Scientist: The target is the YbhE-type 6-phosphogluconolactonase from the Pseudomonas syringae group.

Target sequence: MAIHRIDYLQHDIPGFSDPRSMAFSSDGAWLYVGGIDEVYIVNAATHKTFYREKLGTQGYPVKVIGVTPDDRYVYAIYTCNYDVYRIDTVKGIATCIAYFPSVGGAVLNKTATYIYSTHPDMSWISIYRL

Starting minibinder: GFEIDDLVKEYESENEARDYAMSLKKEHKVYLMIDLIHGVVTAYWKGRWYYFALIEDPENPGRYRLRRLPN

The two are predicted to dock like this:
Amino acid sequence: MAIHRIDYLQHDIPGFSDPRSMAFSSDGAWLYVGGIDEVYIVNAATHKTFYREKLGTQGYPVKVIGVTPDDRYVYAIYTCNYDVYRIDTVKGIATCIAYFPSVGGAVLNKTATYIYSTHPDMSWISIYRL
Amino acid sequence: GFEIDDLVKEYESENEARDYAMSLKKEHKVYLMIDLIHGVVTAYWKGRWYYFALIEDPENPGRYRLRRLPN
């Protein structure tokens, strides 16, 4: 049987442990991929991992939630206890800034002044000011 | 039984506070957010919101206490 629609897949990029979330830097140069215990910092042009920022050791996925407009900070949630990390891409350090209750999903607003999160167990959304 | 002002106590570490928050969610359906950059704990319990200042002991870094804030 012939497929009438052309397959548009360009690349399959291996090497990510249970990847469930990702975000581009604002300038498009970097892709941040959440995996088990860590965030992969991927060169968006070469698709090669440049660095891996470790957030935990308990074998849980990281939810990457967004990148600041200046590309300095990446926000991510380690889903073991929903520890919220701010990753400083200039200094190469991650700082826990909050502990959220259970989180369904989360995003930054455009200016990265708020984190919006969903909480299906409470049937609401939360707005956290950075 | 648990009362919301039971949160007003001393915590020897961030890990102790986080572990207690997890137990309160499980055992008493207290939904806590611990905000380390603004120094606030926000709690939802029995349909009401409660707010606490998160105060680090200046002489013992890593030790915290909560002080209830007005609603």
């Amino acid at each position: 049987m012939a497929i009438h629609r052309i397959d548009y897949l360009q690349h399959d990029i291996p090497g990510f442990s249970d990847p469930r979330s990702m975000a581009f830097s604002s300038d498009g140069a970097w892709l941040y991929v959440g995996g088990i215990d860590e965030v992969y910092i991927v060169n968006a042009a070469t698709h090669k991992t440049f660095y891996r920022e470790k957030l935990g050791t308990q074998g849980y996925p990281v939810k990457v939630i967004g990148v600041t407009p200046d590309d300095r900070y990446v926000y991510a949630i380690y889903t073991c206890n929903y520890d919220v990390y701010r990753i400083d891409t200039v200094k190469g350090i991650a700082t826990c800034i909050a502990y959220f209750p259970s989180v369904g999903g989360a995003v930054l607003n455009k200016t990265a002044t708020y984190i919006y999160s969903t909480h299906p167990d409470m049937s609401w959304i939360s707005i956290y000011r950075l | 039984g648990f009362e919301i002002d039971d949160l007003v106590k001393e915590y020897e570490s961030e890990n102790e506070a986080r572990d207690y928050a997890m137990s309160l969610k499980k055992e008493h359906k207290v939904y806590l957010m611990i905000d380390l950059i603004h120094g606030v704990v926000t709690a939802y319990w029995k349909g009401r919101w409660y707010y606490f200042a998160l105060i680090e002991d200046p002489e013992n870094p890593g030790r915290y206490r909560l002080r209830r804030l007005p609603n």

Every structure and binding outcome here is computed rather than measured.

Gain, loss or no change from V40L in the binder?

Colleague: No change is predicted, so the starting design remains the baseline. Neither valine nor leucine at this strand 2 position makes a lasting contact with the target.

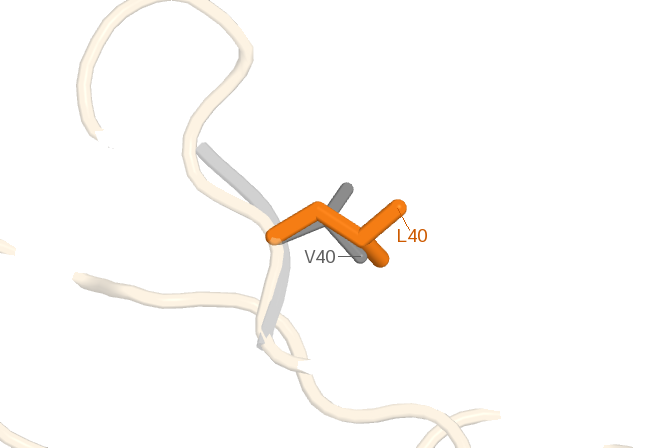
V40L, with no target residue near enough to draw; close-ups show old side chains in gray, new ones in orange and target residues in blue. Each close-up shows one of several predicted models, with close polar atoms joined by dashes; the text follows the consensus of the predictions, so the two can differ.

Scientist: Does I37L/K46R strengthen binding?

Colleague: Yes, predicted binding strengthens, and this becomes the baseline. Loop residue 37 keeps its backbone hydrogen bond and packing with target I97, and as leucine also reaches target L130. Loop residue 46 has no steady target contact either way. The added hydrophobic contact may help, but this pair cannot separate the substitutions.

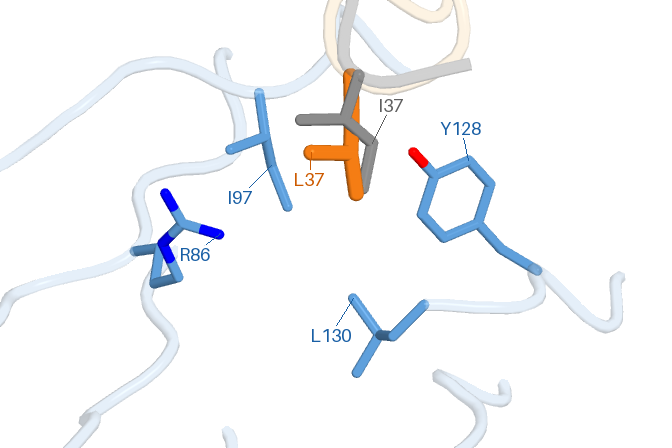
I37L with target R86, I97, Y128 and L130.

Scientist: True or false: I34Y/D35L would outperform the baseline.

Colleague: False, it is predicted to underperform badly. In the baseline's strand 1, I34 lies against target Y99 and pairs with its backbone, while D35 hydrogen-bonds to target Y128. Leucine cannot make that side-chain bond, but the variant has no reliable placement, so the cause is uncertain.

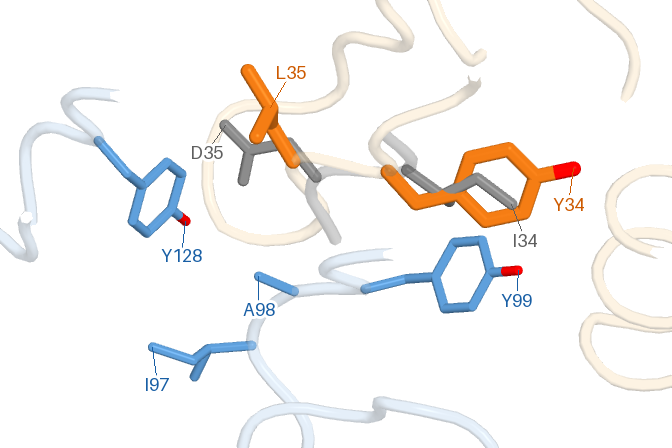
I34Y/D35L with target I97, A98, Y99 and Y128.

Scientist: Does binding rise after L32V?

Colleague: Yes, predicted binding rises, and V32 joins the baseline. Both side chains at this strand 1 position only graze target Y99 and P101, so the contacts don't explain the gain.

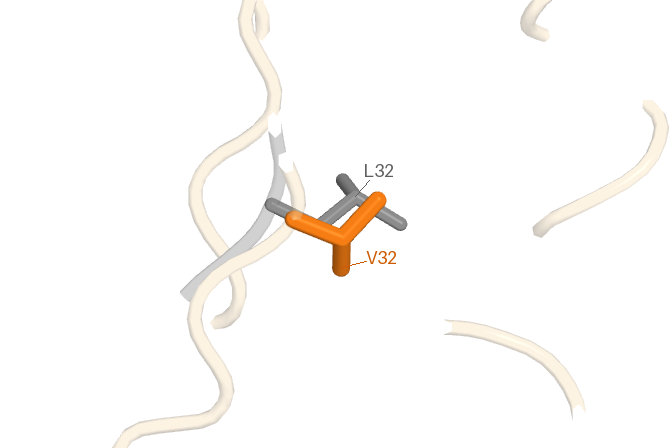
L32V, with no target residue near enough to draw.

Scientist: Is L37I an upgrade?

Colleague: No, a predicted downgrade, so L37 stays. Isoleucine packs against target I97 but loses the backbone bond to it and the contact with target L130, although binder L36 picks up target A98. This reversal isolates position 37 and suggests that leucine, branching farther from the backbone, fits better.

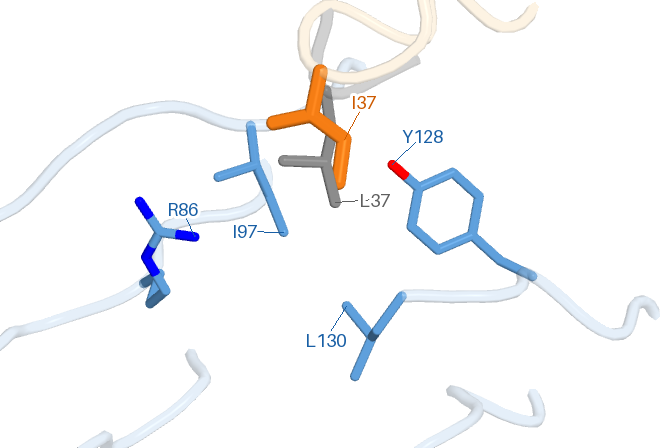
L37I with target R86, I97, Y128 and L130.

Scientist: Gain, loss or no change from Y31W?

Colleague: A large predicted loss. Binder Y31, on strand 1, nestles among target P101, H119, M122 and W124 and hydrogen-bonds to that histidine. With tryptophan, no dependable complex emerges; perhaps the larger ring doesn't fit.

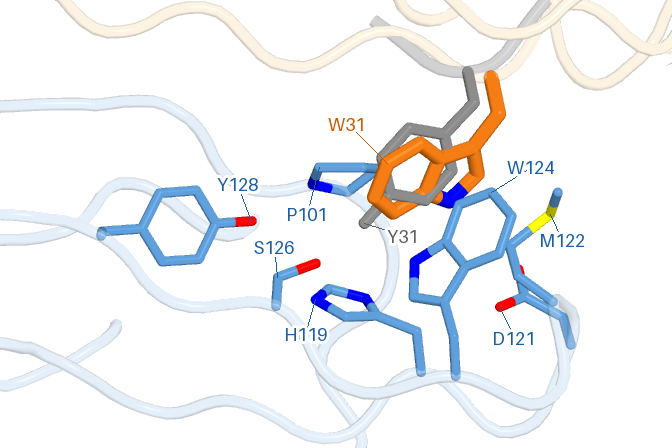
Y31W with target residues including P101, H119, M122 and W124.

Scientist: Does Y31E/L37I strengthen binding?

Colleague: No, predicted binding gets far weaker, and the binder's placement is uncertain. Glutamate puts a charge where the ring met target P101, M122 and W124, which is probably costly. However, L37I is already unfavorable alone, so both may contribute.

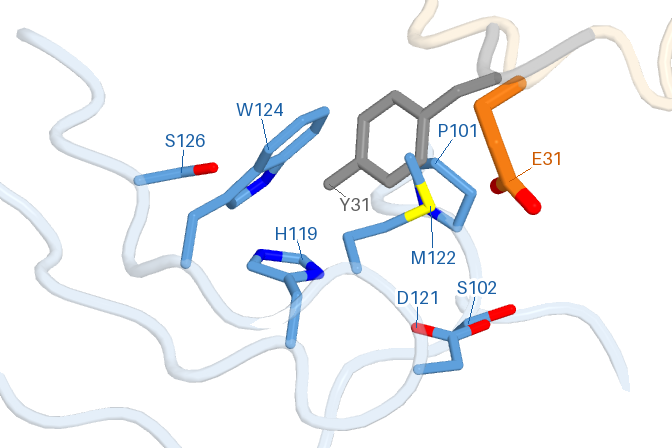
Y31E with target residues including P101, H119, M122 and W124.

Scientist: True or false: E14Y would outperform the baseline.

Colleague: True, by a wide predicted margin, and Y14 is carried forward. In the baseline, E14 on helix 1 holds no steady target contact. Tyrosine hydrogen-bonds to target D83 and packs against both it and target C96. Replacing a negative charge near an aspartate with a ring bearing a hydrogen-bond donor plausibly explains the gain, even though binder K25 loses its bond to target S102.

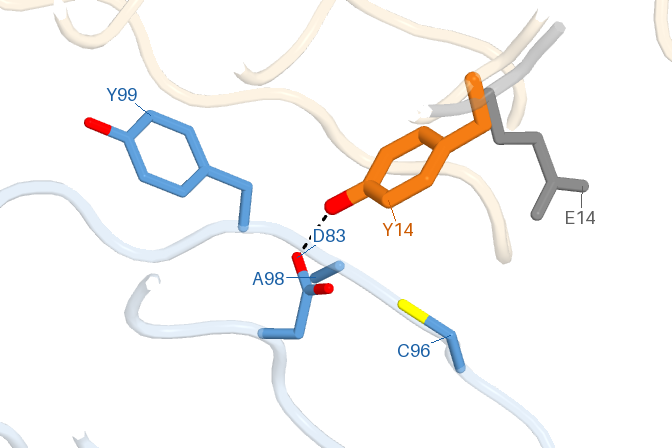
E14Y with target D83, C96, A98 and Y99.

Scientist: Can you determine whether binding rises after R18L/M33L?

Colleague: It falls sharply in the prediction. Binder R18, on helix 1, forms a salt bridge with target D83 and rests against target N81 and Y99. Binder M33, on strand 1, contacts target F100, P101 and Y128. The variant sits differently, with L18 by target V90 and K91 and L33 by target Y51. Either substitution could have undermined the original arrangement.

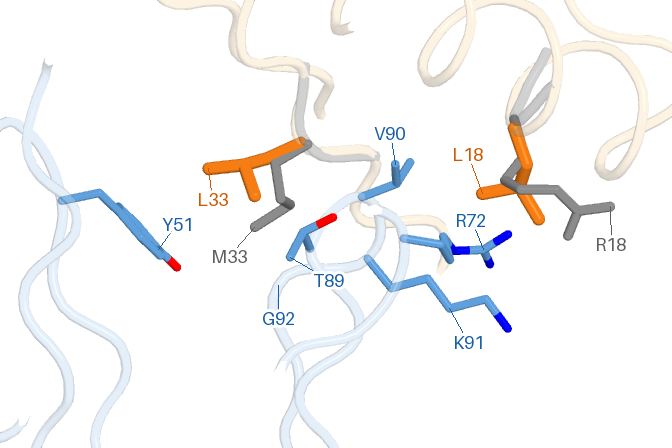
R18L/M33L, with the old binder laid onto the new pose, near target Y51, V90 and K91.

Scientist: Is K25S an upgrade?

Colleague: No, more of a predicted sidegrade, so K25 stays. This helix 1 lysine contacts target P101 and S102 and forms a salt bridge with target D121. Serine only brushes target Y99 and S102, while binder Y31 gains a hydrogen bond to target S126. The bridge may be worth little, or the new bond may compensate.

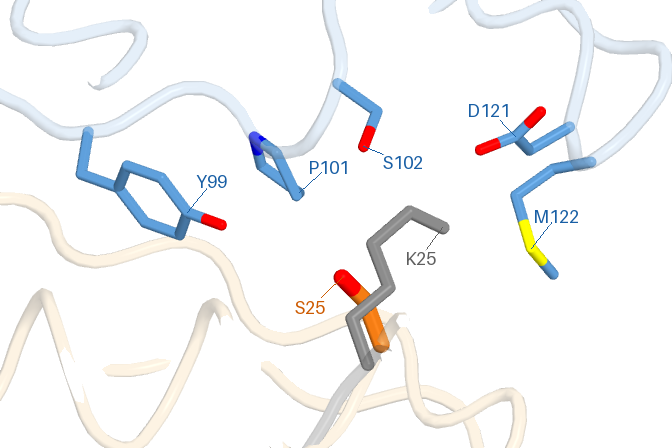
K25S with target Y99, P101, S102, D121 and M122.

Scientist: Gain, loss or no change from Y14I/R18Y?

Colleague: A large predicted loss. The binder shifts, leaving I14 without a steady partner and Y18 against target V90 and K91. Both the hydrogen bond and the salt bridge to target D83 disappear, which probably unmoors helix 1.

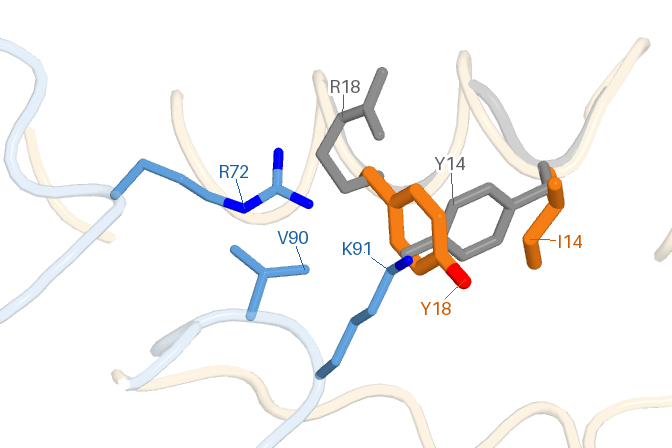
Y14I/R18Y, with the old binder laid onto the new pose, near target R72, V90 and K91.

Scientist: Does I34E strengthen binding?

Colleague: No, modelled binding gets much weaker. Glutamate retains the backbone bond and packing with target Y99. Binder R18 even adds packing against target D83, and binder H38 bonds to the backbone of target R129. These contacts don't explain the loss, though partly burying a charge against an aromatic ring could.

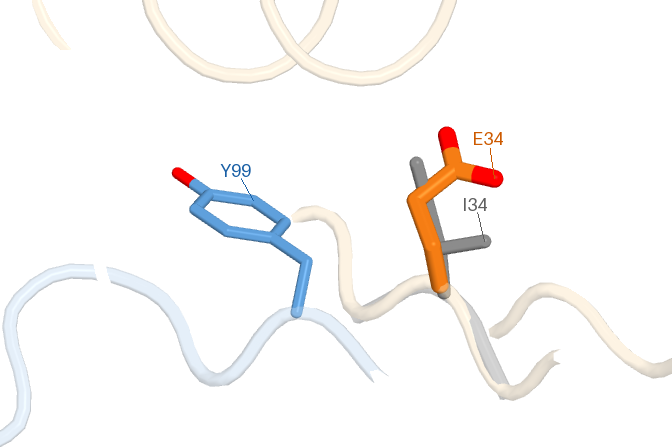
I34E with target Y99.

Scientist: True or false: R18Y alone would outperform the baseline.

Colleague: False, it is expected to do far worse. Tyrosine still touches target N81 and Y99 but cannot form the salt bridge to target D83. Binder A21 and M22 also lose their packing against target Y99, and M22 against target N81. New hydrogen bonds from binder K25 and H38 apparently cannot make up for this.

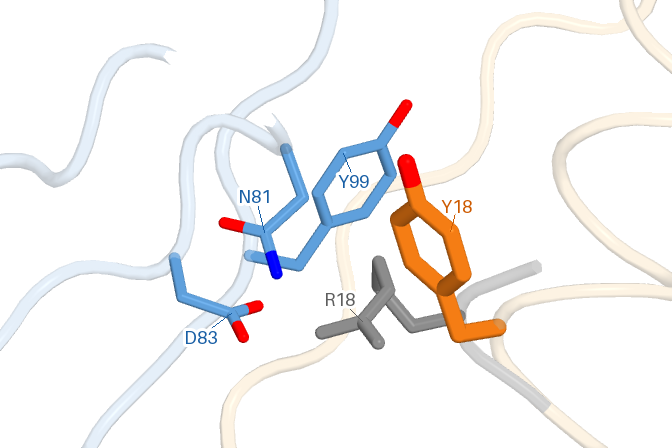
R18Y with target N81, D83 and Y99.

Scientist: Does binding rise after V32Q/D35Y?

Colleague: No, predicted binding falls steeply, with no trustworthy placement. Binder V32 hardly meets the target, whereas D35 packs against target Y128 and hydrogen-bonds to it. A bulky ring might disrupt that contact, but a polar glutamine could also unsettle strand 1.

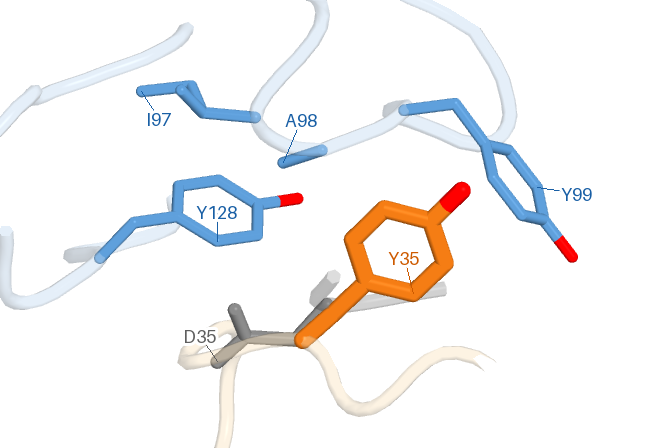
D35Y with target I97, A98, Y99 and Y128.

Scientist: Is M33K/D35M an upgrade?

Colleague: No, a major predicted downgrade. Binder M33 packs among target F100, P101 and Y128, whereas lysine only skims that area, perhaps because its charge suits the nonpolar surface poorly. Binder M35 touches target Y128 without aspartate's hydrogen bond. Binder H38 also loses its bond to target Y128 and its contact with target L130. Neither substitution can be blamed alone.

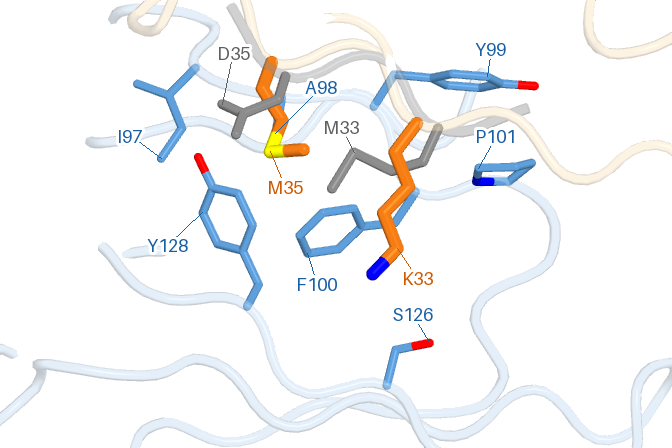
M33K/D35M with target residues including F100, P101, S126 and Y128.

Scientist: Gain, loss or no change from R18H/Y31T?

Colleague: A large predicted loss. Histidine hydrogen-bonds to target D83 and the backbone of target N81, but the salt bridge is gone, and binder M22 loses touch with that asparagine. Threonine keeps contact with target P101 and M122 but no longer reaches H119 or W124. Both shorter side chains may contribute.

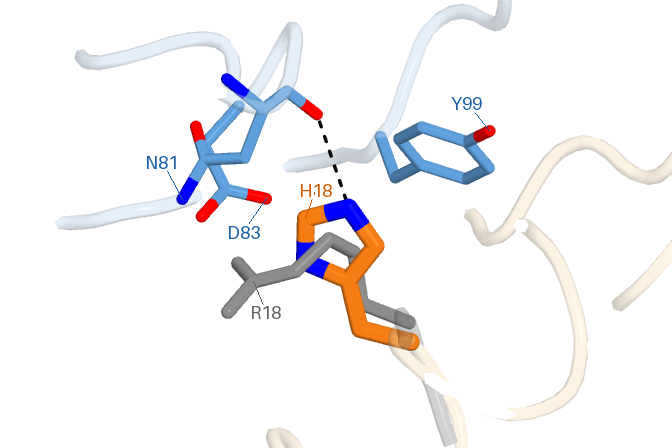
R18H with target N81, D83 and Y99.

Scientist: Which design is best overall?

Colleague: The one carrying E14Y/L32V/I37L/K46R. It is predicted to bind far better than the start, with a confidently modelled interface.

Final sequence: GFEIDDLVKEYESYNEARDYAMSLKKEHKVYVMIDLLHGVVTAYWRGRWYYFALIEDPENPGRYRLRRLPN

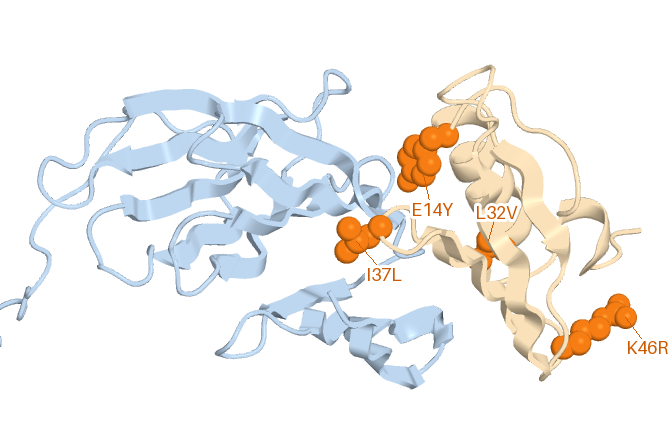
The final complex, with the target in pale blue, the binder in pale orange and side chains that differ from the start as orange spheres.

Scientist: What does this target want from a binder?

Colleague: The predictions favor backbone pairing with its exposed strand: binder I34 with target Y99, and binder L36 and L37 with target I97. Around that, they favor nonpolar side chains at binder position 34 and probably 33, and leucine over isoleucine at 37, reaching target L130. Valine is preferred to leucine at 32, for unclear reasons.

On helix 1, they favor two partners for target D83: a hydrogen-bonding tyrosine at 14 and a positively charged arginine at 18, with binder A21 and M22 covering target Y99. Tyrosine at binder position 31 suits the patch around target M122 and W124, which the untested binder residues Y44 and W49 also touch. Aspartate at 35 appears useful for bonding to target Y128, though it is only ever replaced alongside another residue.

The predictions argue against glutamate at binder position 34, tryptophan at 31 and giving up the salt bridge at 18. Paired substitutions also cast doubt on a charge at 31 or 33 and a small side chain at 31, while V40L and K25S make little predicted difference.